# Substitutions at a minibinder's interface with CD44

A loop cysteine of CD44, the cell-surface receptor for hyaluronan, sat at the centre of this site, with a helix of an 86-residue minibinder lying across it. Nothing was measured: all structures and outcomes here are computer predictions.

CD44 target: MTGSMVTDKRLKDLNITCRYGGVFHVEKNGRYSISRTEAADLCKAFNSTLPTMAQMEKALSIGFETCRYGFIEGHVVIPRIHPNSICAANNTGVYILTSNTSQYDTYCFNASAPPEEDCTSVTQLPNAFEGPITIMT

Starting binder: LRFRNPAELREAIESPNSPFGPALAEYLMGIVAELERLADRIEQNQKALARLERKPRRSAADRRRIRRYRRAIRALKARQRELEAQ

The predicted pose of the binder on its target:
């Protein structure tokens, strides 16, 4: 029997990235599984809001990119710096998805985060199949 | 019927002339999403590796983490190739 700290296993399946100008990516359960209404609530858990397009464009300009569709305010986007045929068909910039599917990842914005790349609030725990970023705090 | 990347496969599935029935289309879209997830993991691991490699002084722990990231990237790329062959 484990101790009294048994937690909901779904809480262990949130993965986040470093923050870029306060913007970061959140993935639930290792797959596209977040609705637009859930996205705002998830960001609240990180003392954050959905990014505006301007906030996302700033994050892109300082090095933020993913290969994951996620919510921002009013859109579903992927921030792309380096062309990759898998990721938004080689597009660059903040690529806006026109599809109407209902679930993606989300992006969040924390206004209190440092202004540039911030990986200091995240302990990186690499393993064979994880991304470089784990949730801290 | 040949596809070189997930964008070509997504286009084929979403085409009005799609050769795929609804169940197969759903299955193949799941593969496309997983290819995108693998690509994301590779990129994020490559960025984390680059941050470690830029350190002017590397501890023994840093060197172990570098090796783990390199292994993770190799495994992810192998998984991606495997999935692309489906």
């Amino acid at each position: 029997m484990t101790g009294s700290m048994v937690t909901d296993k779904r809480l262990k399946d949130l993965n986040i990235t470093c923050r870029y100008g306060g913007v970061f990516h959140v993935e639930k359960n290792g797959r596209y599984s977040i609705s637009r209404t859930e996205a705002a609530d998830l960001c609240k858990a990180f003392n954050s809001t959905l990014p505006t397009m301007a906030q996302m464009e700033k994050a892109l300009s300082i090095g933020f990119e993913t290969c994951r569709y996620g919510f921002i305010e009013g859109h579903v986007v992927i921030p792309r710096i380096h062309p990759n045929s898998i990721c938004a068909a080689n597009n660059t910039g903040v690529y806006i998805l026109t599809s109407n599917t209902s679930q993606y990842d989300t992006y969040c914005f924390n206004a209190s985060a440092p202004p540039e790349e911030d990986c200091t609030s995240v302990t990186q725990l690499p393993n064979a199949f994880e991304g470089p970023i784990t949730i801290m705090t | 019927l040949r596809f070189r990347n997930p964008a070509e496969l997504r286009e084929a599935i979403e085409s009005p002339n799609s050769p795929f029935g609804p169940a197969l289309a759903e299955y193949l879209m799941g593969i496309v999403a997983e290819l995108e997830r693998l690509a994301d993991r590779i990129e994020q691991n490559q960025k984390a590796l680059a941050r470690l490699e830029r350190k002017p002084r590397r501890s023994a722990a840093d060197r172990r983490r570098i090796r783990r990231y390199r292994r993770a990237i190799r495994a992810l790329k192998a998984r991606q190739r495997e999935l692309e062959a489906q």

Each round modified the parent sequence, meaning the best design so far. Substituted residues are the binder's, and the partners they touch are CD44's.

## Along helix 2

Round 1 combined N5S and K47M. N5 grazed S85, while K47 hydrogen-bonded to Y20 and the G63 backbone. The predicted affinity roughly equalled that of the parent, which was retained. Serine still grazed S85 and methionine found no steady partner, suggesting that the lysine's bonds contributed little.

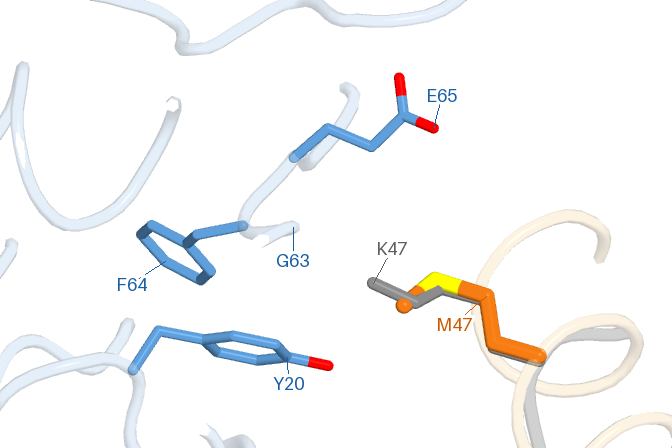
K47M near CD44's Y20, G63, F64 and E65, with the old side chain gray, the new one orange and target residues blue. The close-ups each come from a single predicted structure, whose polar contacts are dashed; the text goes by what most predictions agree on, which may be fewer bonds.

Round 2 made A33N, where alanine rested against Y32. Modelled binding improved, and the variant became the parent. Asparagine kept that contact, and the binder's E36 gained packing against C67, so the benefit may have come from a closer fit nearby.

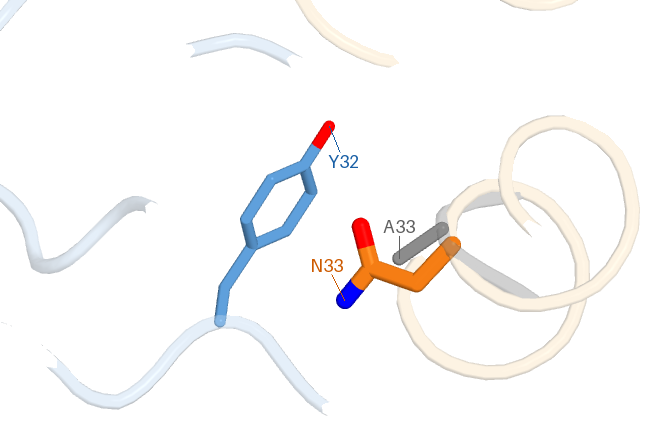
A33N beside CD44's Y32.

Round 3 paired A39Y with R51T. A39 nestled against C67 and I86; R51 formed a salt bridge with E117 and leaned on C119. This variant was predicted to bind far less tightly. Tyrosine added contacts with N84 and C87, and threonine hydrogen-bonded to E117, but the binder shifted and its A7 left A88. Crowding at position 39 or the lost salt bridge could have been responsible.

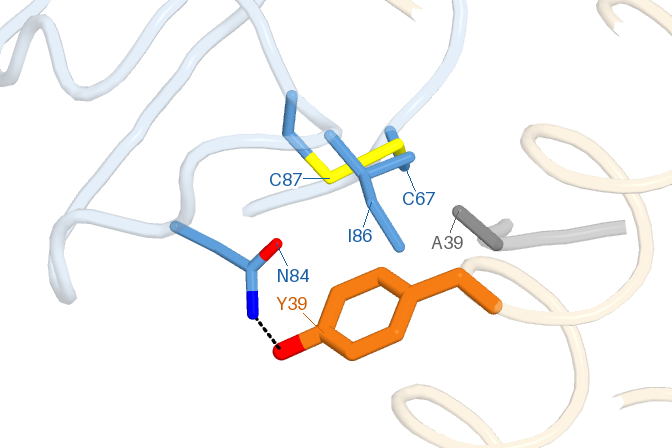
A39Y among CD44's C67, N84, I86 and C87.

Round 4 tried N45S, replacing an asparagine that only brushed L125. By the prediction, it left the binder holding about as tightly, and the parent stayed. Serine brushed A128 and F129 instead, as might suit a peripheral position.

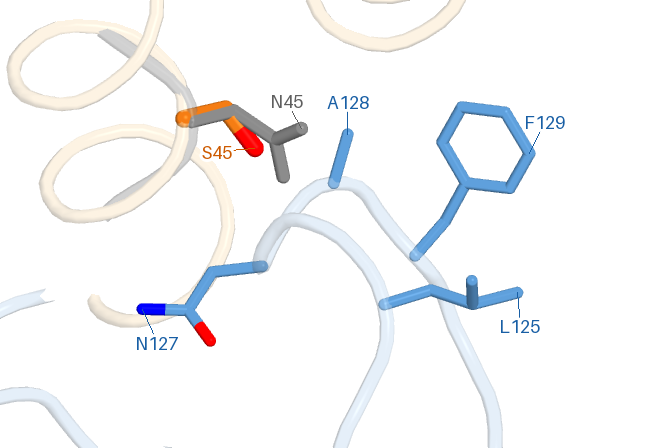
N45S near CD44's L125, N127, A128 and F129.

Round 5 brought F3L and R37Y. F3 had no steady partner, while R37 hydrogen-bonded to the backbones of G30 and F129. The computed verdict was an improved binder, and both substitutions were carried forward. Leucine remained out of contact, and tyrosine lay against G30. Glycine leaves room for a ring to approach the backbone, a plausible source of the gain, though neither substitution was tested separately.

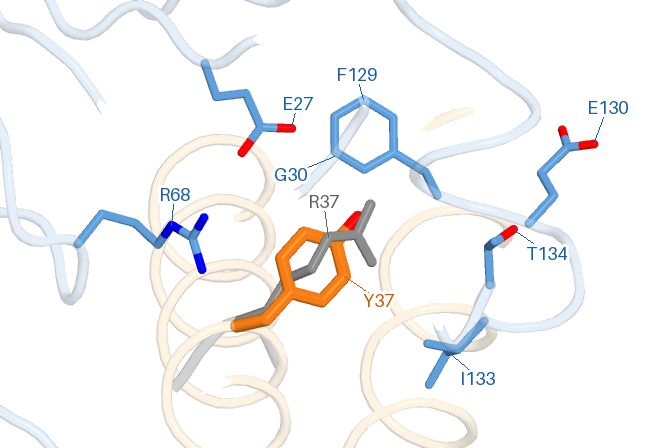
R37Y with CD44's G30, F129 and surrounding residues.

Round 6 joined E36Q to A72K. E36 hydrogen-bonded to Y32 and packed against C67 and CD44's Y69; A72 had no lasting contact. Predicted binding went down. Lysine also found no partner, while glutamine turned to I86 and its backbone as the binder moved. Losing the glutamate's hold on the tyrosines was a likely, but not isolated, cause.

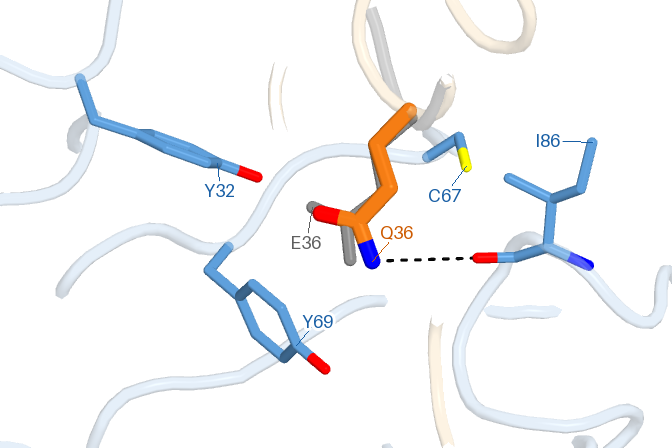
E36Q among CD44's Y32, C67, Y69 and I86.

## Helix 1 and the flanks of helix 2

Round 7 made E8Q, at a glutamate that skimmed A89. The modelled affinity matched the parent's, and the substitution was not kept. Glutamine had no steady contact, so neither the charge nor the glancing touch seemed important.

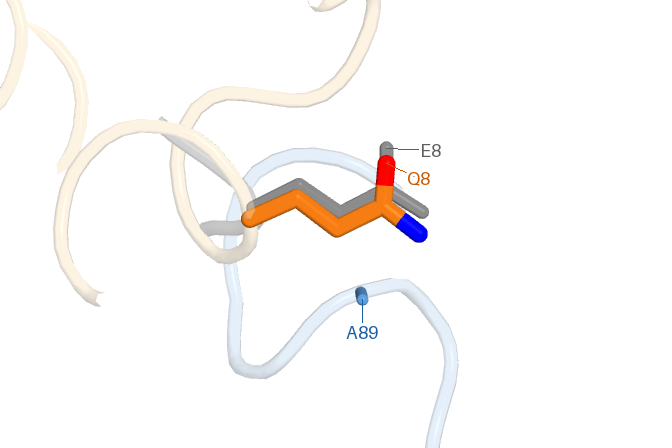
E8Q near CD44's A89.

Round 8 combined E14H and L38W. E14 made a backbone hydrogen bond with S99, and L38 had no regular partner. Binding was reduced in the prediction. Neither new residue engaged CD44, and the binder's E36 lost its packing against the target's Y69. Either substitution might have disturbed how the helices sat.

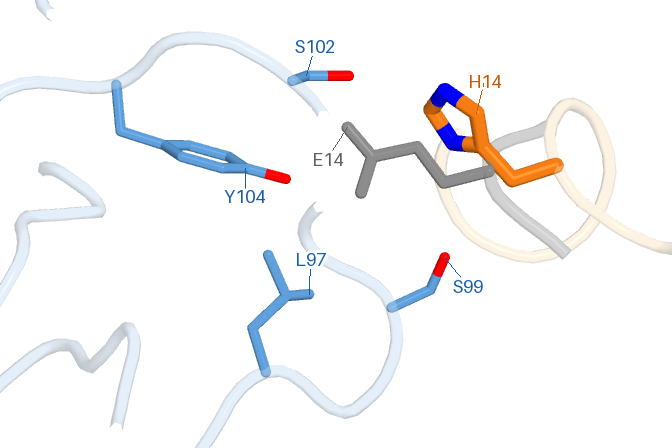
E14H near CD44's L97, S99, S102 and Y104.

Round 9 tested R10I with R51K. R10 lay against CD44's Y69, and R51 engaged E117 and C119. The variant was expected to bind less tightly than the parent. Isoleucine kept the tyrosine contact and added L97; lysine kept the salt bridge but lost C119. The binder's E14 and N33 also gained contacts, leaving the cause unclear.

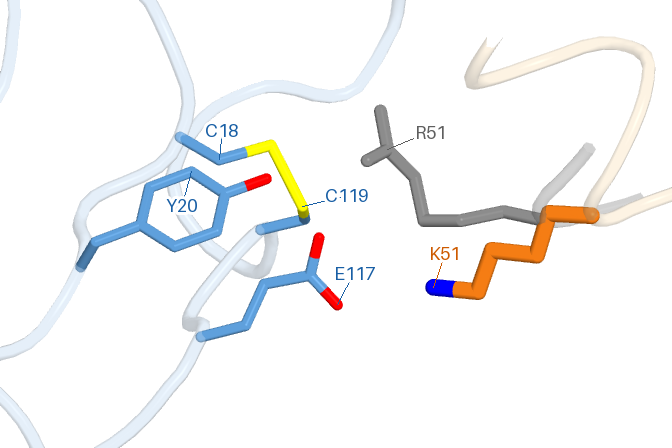
R51K with CD44's C18, Y20, E117 and C119.

## Helix 3

Round 10 made R68G, removing the binder's salt bridge to E130. It left computed binding about as tight, so the parent stood. Glycine merely grazed P126. Exposed salt bridges often add little because water competes for both charges, which may have applied here.

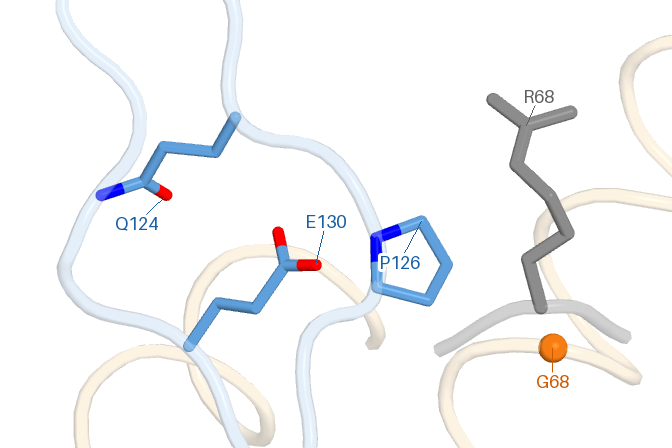
R68G near CD44's Q124, P126 and E130.

Round 11 tried Y69L, where the binder's tyrosine hydrogen-bonded to Q124. The prediction was an equivalent binder, which was not adopted. Leucine made no steady contact, suggesting that this bond was dispensable too.

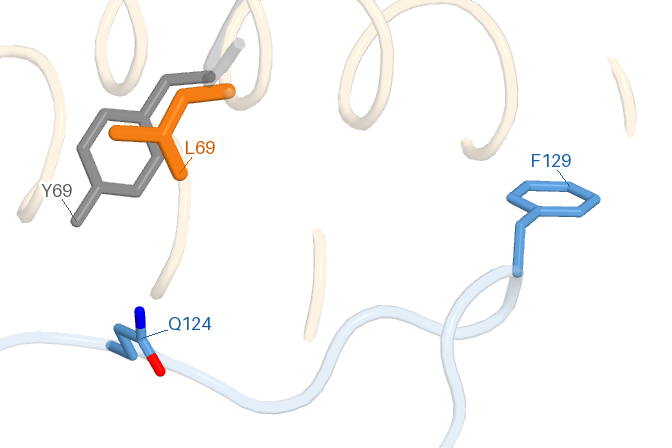
Y69L near CD44's Q124 and F129.

## Around the target's C67 to Y69 loop

Round 12 made R10L alone, replacing the arginine that rested on CD44's Y69. Modelled binding fell. Like isoleucine earlier, leucine touched that tyrosine and L97, and the binder's N33 gained contacts. These additions did not explain the decline, though both variants were consistent with a preference for arginine's length or charge.

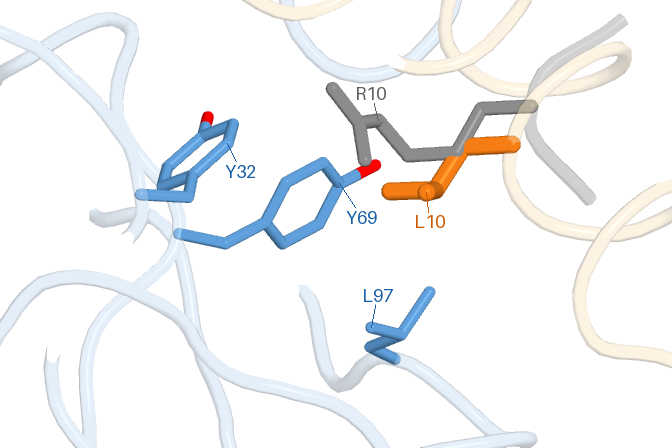
R10L with CD44's Y32, Y69 and L97.

Round 13 introduced D40V. The aspartate hydrogen-bonded to the C67 backbone and packed against C67 and CD44's R68. The predicted affinity trailed the parent's by a wide margin. The binder could no longer be placed reliably, so valine's contacts were unknown. Its side chain cannot hydrogen-bond, and it probably removed a central anchor.

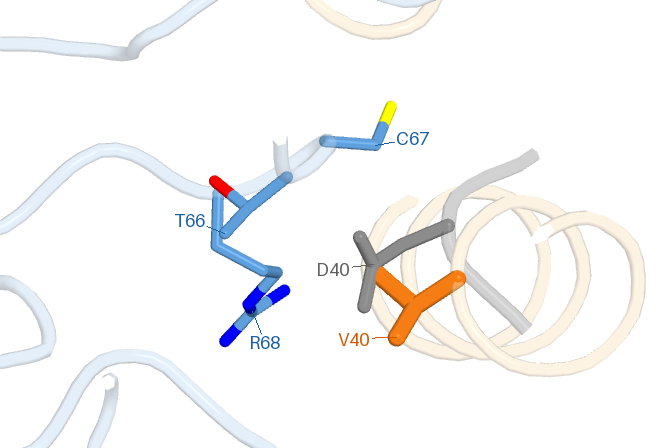
D40V with CD44's T66, C67 and R68.

## Helix 1 and the middle of helix 2

Round 14 made E14Y, at the residue whose backbone bonded to S99. Computed binding weakened. The backbone bond moved to N100 and the ring met T101, but the binder shifted, its E11 losing a hydrogen bond to Y95 and its E36 leaving the target's Y69. As with histidine, a ring here may have unsettled neighbouring contacts.

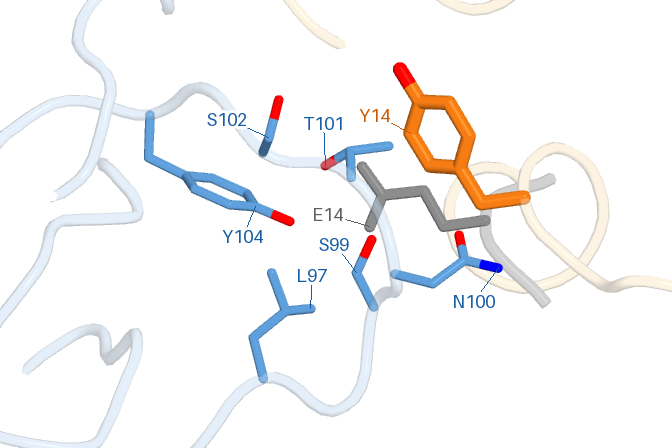
E14Y near CD44's S99, N100, T101 and surrounding residues.

Round 15 paired A39I with D40Y. A39 touched C67 and I86, while D40 held the C67 backbone and lay against CD44's R68. The variant was predicted to bind much less tightly. Isoleucine added C87, and tyrosine reached T17 and H25, hydrogen-bonding to the latter, but the C67 backbone bond vanished and the binder moved. That loss echoed D40V, although bulk at position 39 may also have contributed.

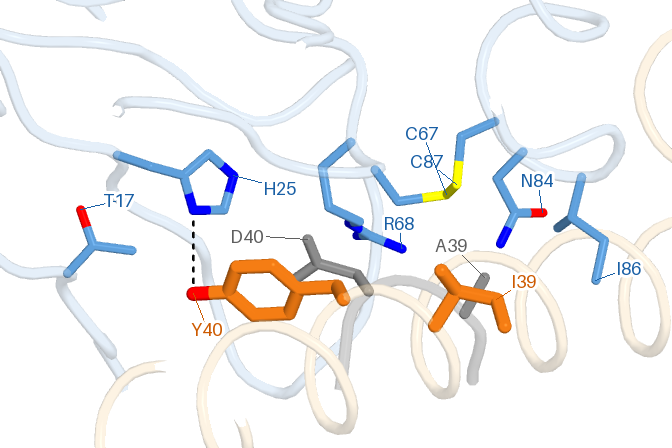
D40Y and A39I with CD44's T17, H25, C67, R68, N84, I86 and C87.

Round 16 made E36F, replacing the glutamate that bonded to Y32 and touched C67 and CD44's Y69. It left the binder far weaker in the model. Phenylalanine packed against both tyrosines but lost the hydrogen bond and C67. The binder shifted, pulling its A7 and R10 off the target. As with glutamine, the glutamate's bond to Y32 appeared hard to replace.

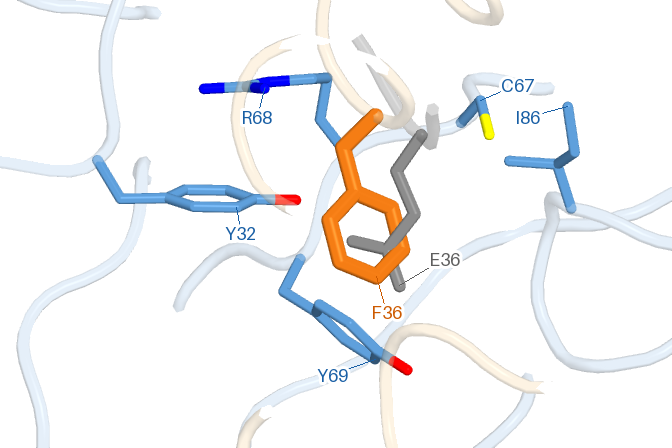
E36F among CD44's Y32, C67, R68, Y69 and I86.

## The whole interface

The best design was the parent from round 5, carrying F3L, A33N and R37Y. It was predicted to bind better than the start, with a confidently modelled interface.

Final binder: LRLRNPAELREAIESPNSPFGPALAEYLMGIVNELEYLADRIEQNQKALARLERKPRRSAADRRRIRRYRRAIRALKARQRELEAQ

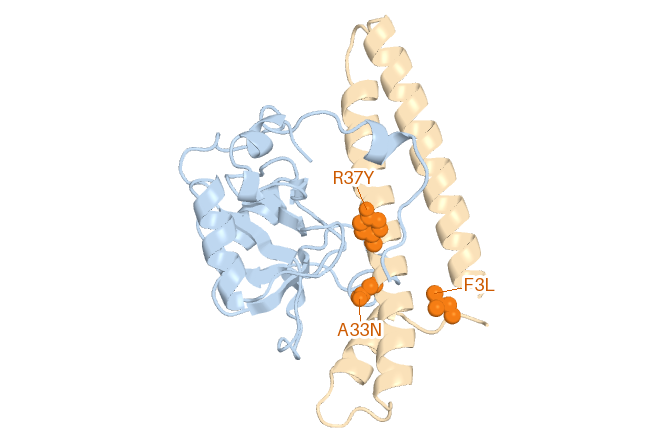
The final complex, with CD44 pale blue, the binder pale orange and side chains that differ from the start as orange spheres.

The predictions favored an interface carried by the middle of the binder's helix 2, with two acidic side chains: D40 on CD44's C67 backbone and E36 bonded to its Y32. They also favored asparagine at binder position 33 and, less certainly, tyrosine at 37 over the target's G30. A small A39 and an arginine at 51 looked worth keeping, though both were changed only in pairs. On helix 1, R10 and E14 fared better than their replacements, while binder positions 5, 8, 45, 47, 68 and 69 tolerated the changes tried.

The choices to avoid were hydrophobic residues at 36 or 40, branched aliphatic ones at 10, rings at 14 and probably bulk at 39. In these predictions, extra contacts did not make up for displacing the binder from its seat on CD44's central loop.